Designing a nanobody against a bacterial EthD domain protein

The target is a bacterial protein containing an EthD domain. The site is formed mainly by two helical stretches, one carrying P26, I30, R32 and Q33, the other P77, Y78, M81 and D85, together with a loop from L34 to L37 and the strand residue R38.

Target sequence: MIKRVSFLRRKEGMDREAFLAHWTGPHAAIVRQLPGLRGLRFGRVQSWTPEEAAWDGVGEVWFDSIEAAHEAFATEPYLAMLIADRKLFIGEAQSCFVEEQTVVPPPDGR

The binder is a nanobody of 125 residues, numbered sequentially along the chain rather than by an antibody scheme.

Starting design: QVQLVESGGGLVQAGGSLRLACIASGRTSSIVTVAWFRQAPGKEREFVAAINLEFGITYYGESVKGRFTISRDNAKNTVYLQMNRLKPEDTAVYFCAAFPRGGRTRSGDLSTYFWGQGTQVTVSS

The predicted pose of the binder on its target:
């Protein structure tokens, strides 16, 4: 099991609530259809001081392997839809793959 | 189970227009995305356009952006592809496909998606 973590910042001038609504609505609807998707979680970044918040959201997607993830993201129509959809709301993104090791399970079976 | 029927294909001169229709029947409430693909002889199937039915947002392949428009008629369970300023390189069999809500399965298998039979579009120079 592999997880892709993505840090997202909204487009310059975009309202943060508009960003979050598009991300969790139309964008999520595309991601939910990806073949081989094992899990999807969106985290709305919380900050104690707004000037320190570099990111608006953290997305997490699970697949069986890095190969499975690459195949899923390369699958049409999702590839073309994701490329176009990201241009509507994302200003910057950074992503990495992580292999998770659960030390203490999340409280809700997360 | 969803059934898709394409119509509107045919022969047209370069610079002309055609409008394709994709009519859906059956359990259409489970469908969240409808897309058009095309395949020319000896080539891989190419993405043309898609529409998200929940949000009405449309997406286009680079080769057709600005010339083709995908739209829907909610009352008729129909998705249209308006093709303007057609070029000989647009010649292909055009397929509509319907994609259900589902997301978390190992569904790389195209048999879990619904496809029409295809309609031929031929653009003469």
């Amino acid at each position: 099991m592999i997880k892709r973590v993505s840090f997202l910042r909204r487009k310059e001038g975009m309202d943060r609530e508009a960003f979050l609504a598009h991300w969790t609505g139309p964008h999520a609807a595309i991601v939910r259809q990806l073949p081989g998707l094992r899990g999807l979680r969106f985290g709305r970044v919380q900050s104690w001081t707004p000037e320190e918040a570099a990111w608006d959201g953290v997305g997490e997607v699970w697949f069986d392997s890095i190969e499975a993830a690459h195949e899923a993201f390369a699958t049409e129509p999702y590839l073309a839809m994701l490329i176009a959809d990201r241009k509507l709301f994302i200003g910057e993104a950074q992503s990495c793959f992580v292999e998770e090791q659960t030390v203490v399970p999340p409280p809700d079976g997360r | 189970q969803v059934q898709l029927v394409e119509s509107g294909g045919g022969l047209v001169q370069a610079g002309g227009s055609l409008r394709l229709a994709c009519i859906a029947s059956g359990r259409t409430s489970s469908i969240v995305t409808v897309a058009w693909f095309r395949q020319a002889p000896g080539k891989e199937r190419e993405f043309v356009a898609a529409i998200n039915l929940e949000f009405g947002i449309t997406y286009y392949g680079e080769s057709v952006k600005g010339r083709f428009t995908i739209s829907r008629d909610n009352a008729k369970n129909t998705v249209y592809l308006q093709m303007n300023r057609l070029k000989p390189e647009d010649t292909a069999v055009y397929f509509c496909a319907a994609f259900p809500r589902g997301g978390r399965t190992r569904s790389g298998d195209l048999s879990t998606y619904f496809w029409g039979q295809g309609t031929q579009v031929t653009v003469s120079s």

All structures and binding effects here are computed predictions, not experimental measurements. Each variant is built from the reference, the best design so far, and compared with it. The starting design is the first reference.

Variant 1 changes Y to Q at position 59, in CDR2, and R to K at position 101, in CDR3. It is a far poorer predicted binder. In the reference, Y59 rests on the target's I30 and M81 and hydrogen-bonds to D85, while R101 lies near the like-charged target R32. The variant has no reliable pose. Glutamine lacks the ring's broad surface, and lysine keeps the positive charge.

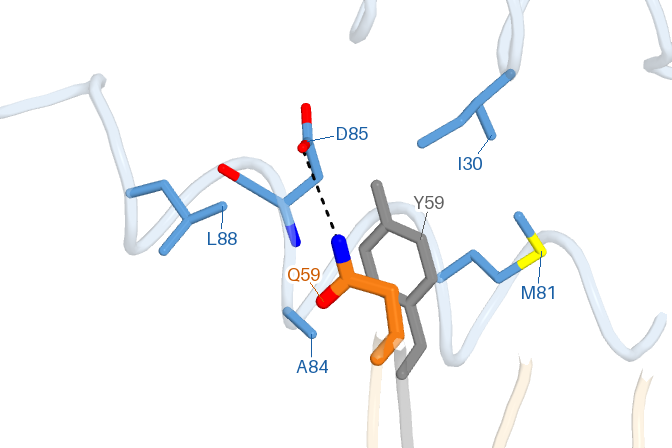
Y to Q at position 59 near target I30, M81 and D85, with the old side chain gray, the new one orange and target residues blue. Here and below, any dashes link polar atoms that lie close in one sampled model; the text goes by what most predictions agree on, which may be fewer bonds.

Variant 2 changes T to A at position 58, F to Y at 99 and R to D at 101, and the set is predicted to be helpful. D101 forms a salt bridge with target R32, turning repulsion into attraction, a plausible source of the gain. Y99, also in CDR3, loses a backbone hydrogen bond to target Q33 but packs against Y78 as well as P77. Position 58 makes no lasting contact before or after. This becomes the reference.

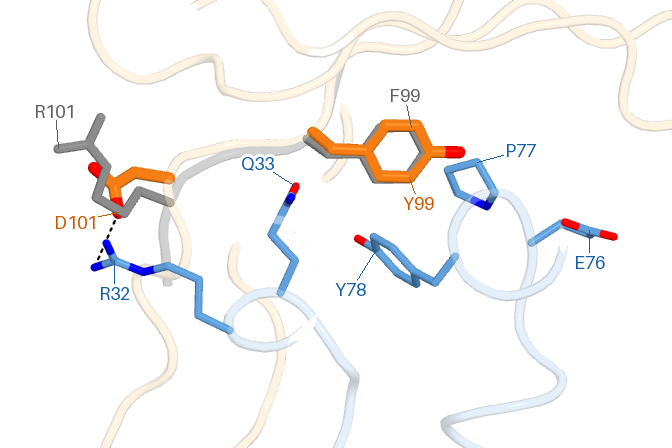
F to Y at 99 and R to D at 101, with target R32, P77 and Y78.

Variant 3, with T to P at position 33 in CDR1 and D to E at 101, is a much poorer predicted binder. Proline still touches the target's Q33 and M81 but cannot supply threonine's hydrogen bond to Q33, and the binder's framework residue F37 loses contact with P77. E101 keeps the salt bridge to R32, and binder E54 adds another, so suspicion falls more on the proline.

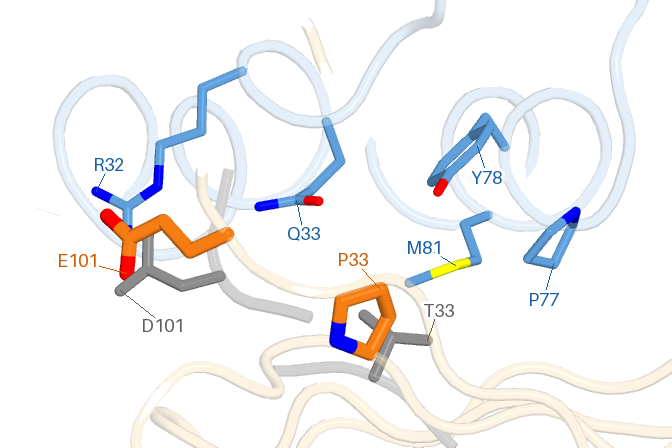
T to P at 33 and D to E at 101, with target R32, Q33 and M81.

Variant 4 makes two CDR3 replacements, S to Y at position 107 and L to Q at 110. They are predicted to be harmless, though without benefit. Position 107 trades a glancing contact with target R38 for equally faint ones with R32, L34 and G36, and 110 stays clear of the target. The reference stands.

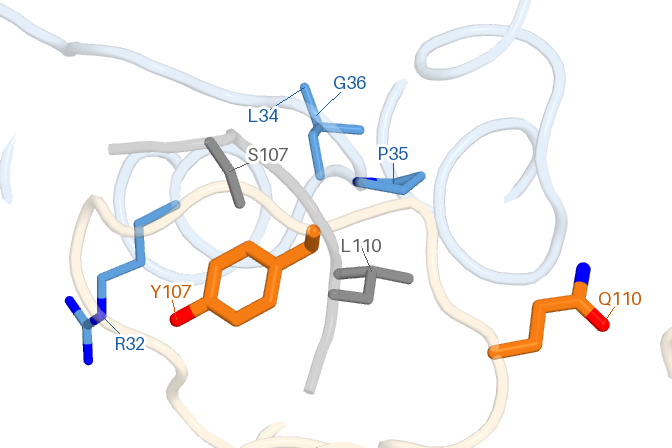
S to Y at 107 and L to Q at 110, with target R32, L34 and G36, the old binder overlaid on the new pose.

Variant 5 changes F to I at position 55 and Y to F at 59, a pair predicted to be very harmful. No dependable pose emerges. In the reference, the CDR2 ring F55 covers the target's G25, P26 and A29, a shallow surface that isoleucine may cover less well. F59 lacks the hydroxyl for bonding to D85.

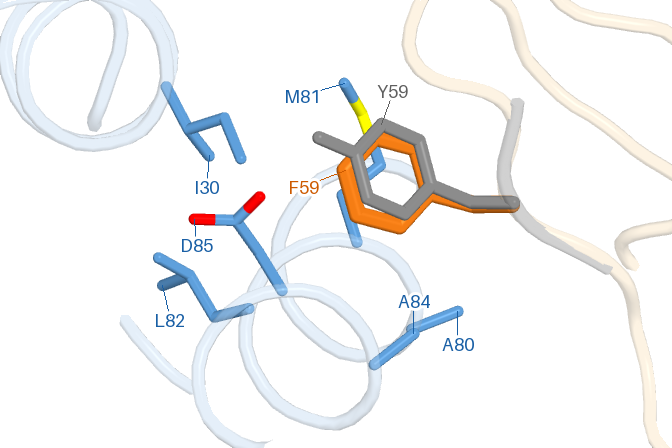
Y to F at 59 near target M81 and D85, the variant overlaid on the earlier pose.

Variant 6 carries I to Y at position 57 and Y to V at 59. It is a far poorer predicted binder, and its placement is uncertain. I57 in CDR2 ordinarily lies against target P26, where tyrosine may be too bulky. Valine is probably too short to span I30, M81, A84 and D85 as Y59 does.

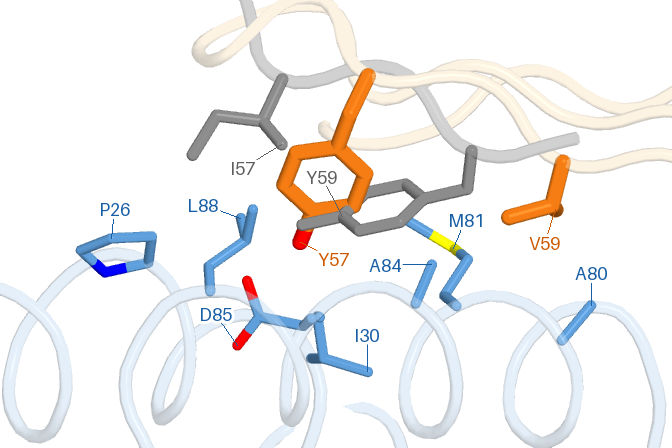
I to Y at 57 and Y to V at 59, with target P26, M81 and D85.

Variant 7 combines T to L at position 33, Y to K at 59 and G to Q at 102, and is predicted to be severely harmful. There is no trustworthy pose to inspect. Leucine cannot make T33's hydrogen bond to target Q33. Lysine could in principle pair with D85, but offers no ring to lay over M81. G102, in CDR3, only grazes target R32 and Q33 in the reference.

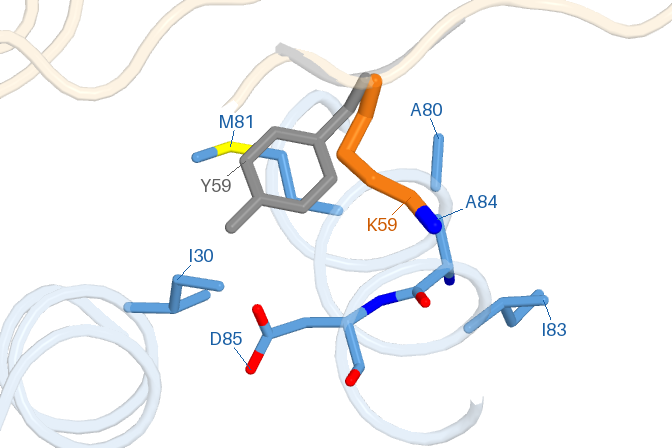
Y to K at 59 near target I30, M81 and D85, the variant overlaid on the earlier pose.

Variant 8, with Y to F at position 59 and G to R at 108, is a much poorer predicted binder. F59 still packs on target I30, M81 and D85, but the hydrogen bond to D85 and the contact with A84 disappear. R108 in CDR3 gains contact with target P35 and G36, where glycine had none. This suggests that the tyrosine hydroxyl matters, although the arginine could carry its own cost.

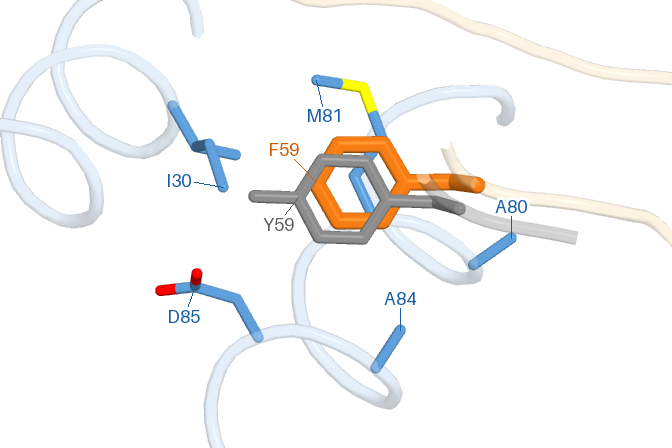
Y to F at 59, with target I30, M81, A84 and D85.

Variant 9 changes T to L at position 33, P to T at 100 and R to Y at 104, which together are predicted to be harmful. The nanobody docks differently. L33 leaves the target's Q33 and M81 for A21 and P26. In CDR3, position 100 loses its light touch on Q33, and 104 brushes P77 instead of Q33, L34 and Y78. T33's hydrogen bond may help hold the original orientation.

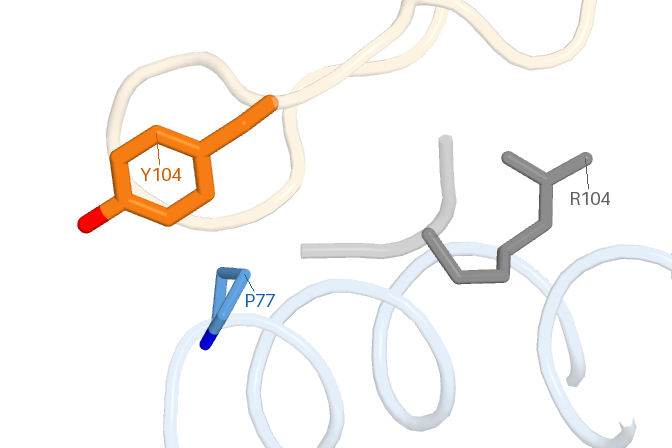
R to Y at 104 beside target P77, the old binder overlaid on the new pose.

Variant 10 has F to I at position 55, Y to M at 99 and R to E at 106. It is a far poorer predicted binder, in an altered pose. I55 shifts from the target's P26 region to M81 and A84, and M99 abandons P77 and Y78 for M14, H22 and L88. E106 makes no persistent contact, although its charge might seem to suit target R38, which R106 grazed. Losing the aromatic rings may unseat the binder.

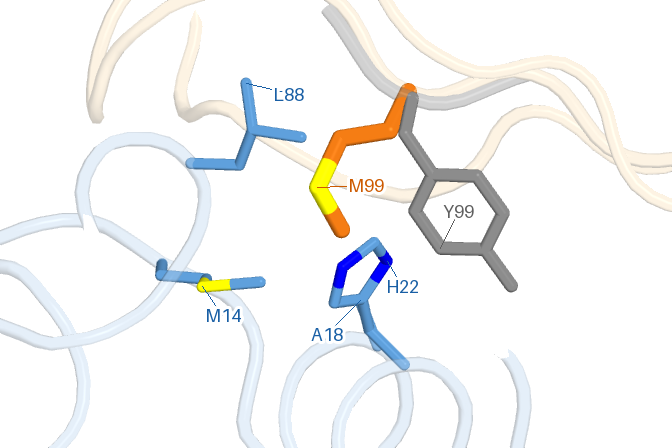
Y to M at 99 with target M14, H22 and L88, the old binder overlaid on the new pose.

Variant 11 changes N to L at position 52 and G to A at 103, giving a better predicted binder. In CDR2, N52 only skims target A29, whereas L52 packs against P26, I30 and M81. Filling that nonpolar space between the helices is the likely benefit. A103 just reaches target R32, and binder V32 gains contact with A29. Both replacements enter the reference.

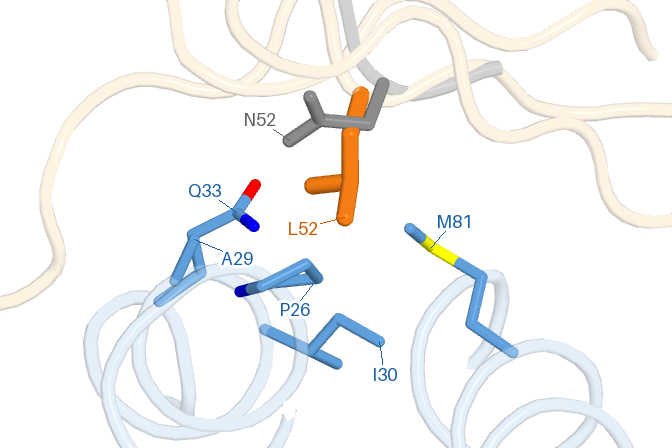
N to L at 52, with target P26, I30 and M81.

In variant 12, Y to K at position 59 and D to E at 101 are predicted to be very harmful. The pose is unreliable. Since E101 can still reach target R32, as variant 3 shows, the loss of Y59's packing and its bond to D85 is the likelier cause.

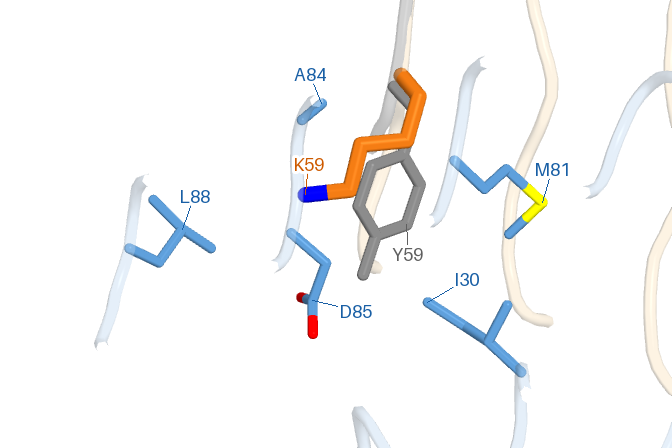
Y to K at 59, with target M81, A84 and D85.

Variant 13 pairs Y to L at position 59 with Y to D at 99 and is a much poorer predicted binder. It finds no convincing pose. Leucine is hydrophobic but cannot hydrogen-bond to target D85, and aspartate puts a charge where a ring rested on nonpolar P77.

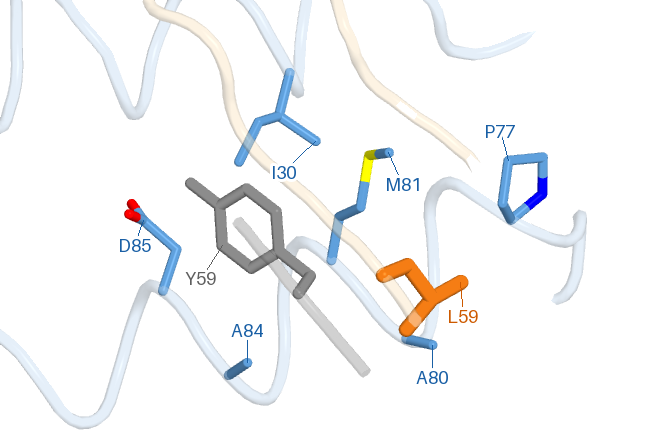
Y to L at 59, with target I30, M81 and D85.

Variant 14 changes P to D at position 100 and T to R at 105, and is predicted to be harmless but no improvement. R105 in CDR3 adds a hydrogen bond to the backbone of target Q33, where threonine made no steady contact. D100 loses proline's faint contact with Q33, and binder V32 leaves A29. These changes may cancel, and the reference is unchanged.

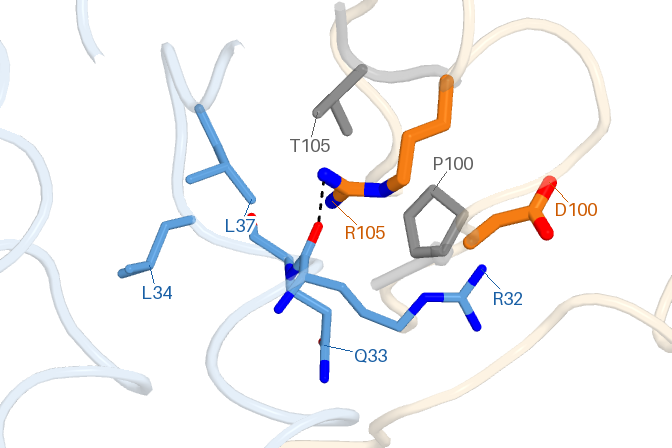
P to D at 100 and T to R at 105, with target Q33 and L34, the old binder overlaid on the new pose.

Variant 15 carries L to R at position 52 and Y to L at 59. This is a far poorer predicted binder, with no settled pose. Arginine brings a long, charged side chain to the nonpolar space by target I30 and M81, while leucine gives up the bond to D85. Either could be responsible.

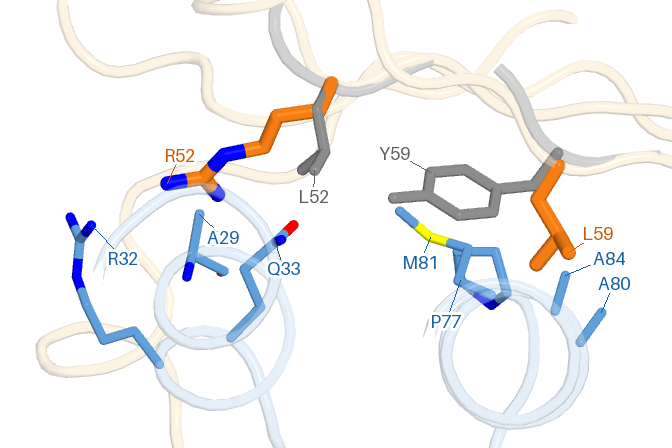
L to R at 52 and Y to L at 59, with target A29, M81 and A84, the variant overlaid on the earlier pose.

Variant 16 changes Y to K at position 59 and G to T at 102, and is predicted to be highly harmful. Its pose cannot be trusted. In the current reference, G102 makes a backbone-to-backbone hydrogen bond with target R32. Threonine might disturb it, but K59 is common to this variant and the similarly affected variants 7 and 12.

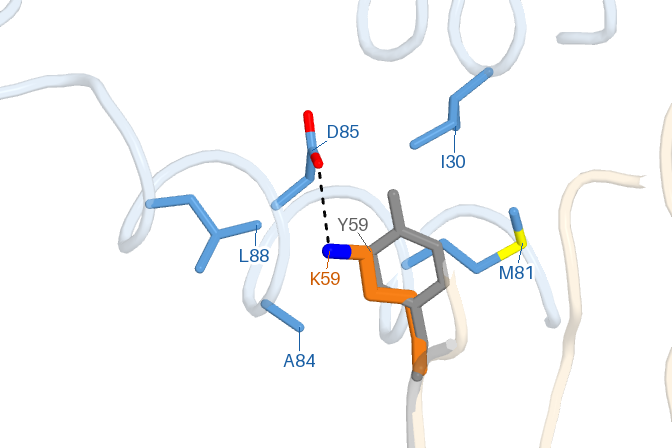
Y to K at 59, with target I30, M81 and D85.

Variant 17, with L to N at position 52 and Y to G at 113, is a poorer predicted binder. The packing on target P26, I30 and M81 gives way to a slight touch on A29, and binder V32 loses its A29 contact. This mirrors variant 11 and supports a role for leucine, though removing Y113 from CDR3 also costs light contacts with P35 and Y78.

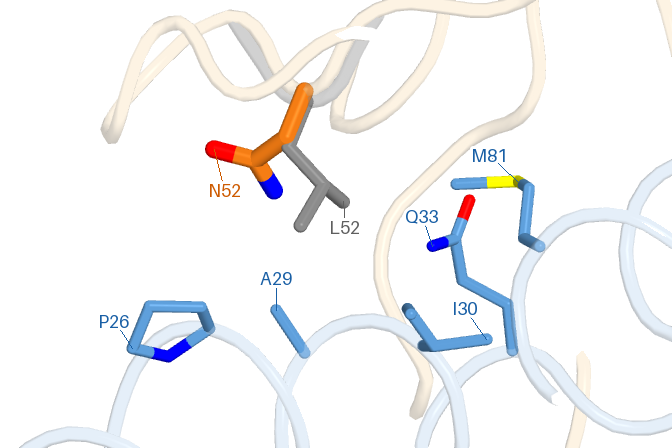
L to N at 52, with target P26, A29, I30 and M81.

Variant 18 changes A to H at position 50, Y to D at 59 and Y to H at 99, a combination predicted to be harmful. The binder moves: its H50 and D59 now meet target H70, and H99 loses hold of P77. In the original pose, histidine might crowd M81, against which the small CDR2 residue A50 fits, and aspartate would face the like-charged D85.

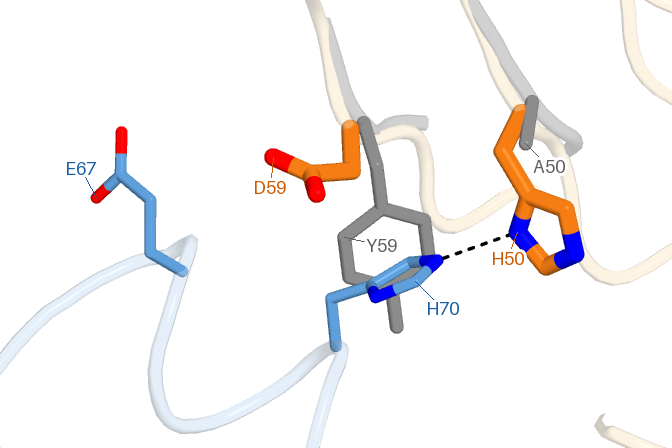
A to H at 50 and Y to D at 59, with target E67 and H70, the old binder overlaid on the new pose.

Variant 19 changes P to R at position 100 and G to W at 102, and is a better predicted binder. W102 keeps the backbone hydrogen bond to target R32 and spreads its large ring over L34, P35, G36 and L37. Binder Y99 also regains contact with Y78. R100 only grazes Q33, as proline did, so the tryptophan is the more probable contributor. Both replacements are kept.

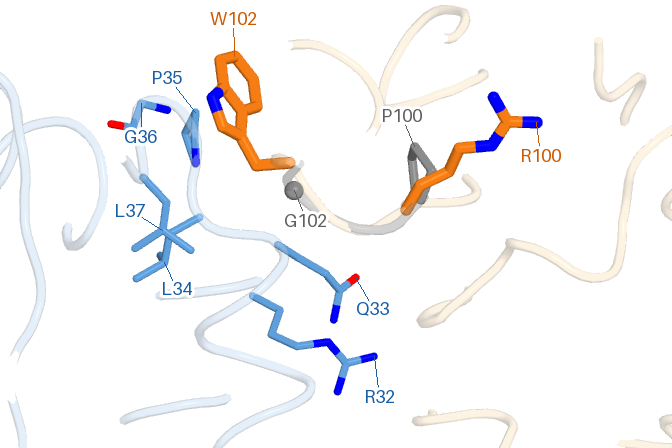
P to R at 100 and G to W at 102, with target R32, Q33 and the loop L34 to L37.

Variant 19 is the best design overall, a far better predicted binder than the start, with a confidently modelled interface. It carries L52, A58, Y99, R100, D101, W102 and A103, none of which was tested alone.

Final design: QVQLVESGGGLVQAGGSLRLACIASGRTSSIVTVAWFRQAPGKEREFVAAILLEFGIAYYGESVKGRFTISRDNAKNTVYLQMNRLKPEDTAVYFCAAYRDWARTRSGDLSTYFWGQGTQVTVSS

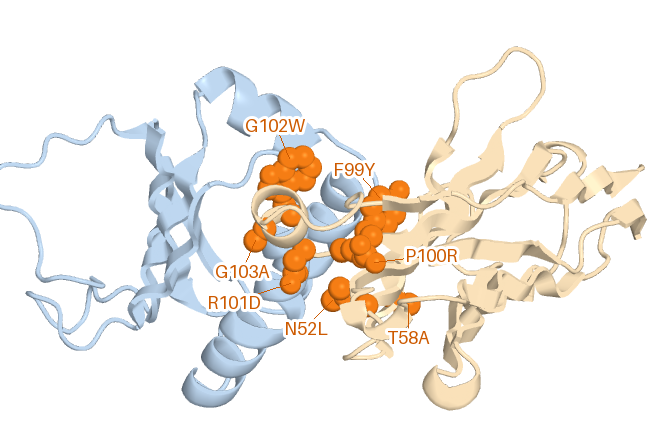
The final complex, with the target pale blue, the binder pale orange and side chains that differ from the start as orange spheres.

The predictions favor a binder that covers the nonpolar surface of both helices and meets the polar groups around it. Position 59 calls for tyrosine, with a ring for target M81 and a hydroxyl for D85; every variant lacking it fares worse, though always with other replacements present. Leucine at binder position 52 suits the space among P26, I30 and M81, and threonine at 33 supplies a hydrogen bond to Q33. In CDR3, the preference is for an aromatic ring at 99 against P77 and Y78, aspartate at 101 opposite R32, and tryptophan at 102 along the L34 to L37 loop. The binder's F55 and I57 cover P26, A50 fits against M81, and framework F37 and F47 rest on E76 and P77.

The predictions argue against replacing Y59 or T33, stripping the rings from 55 and 99, putting a polar or charged residue at 52, or facing target R32 with a positive charge at 101. Binder positions 100, 105, 107 and 110 appear more tolerant.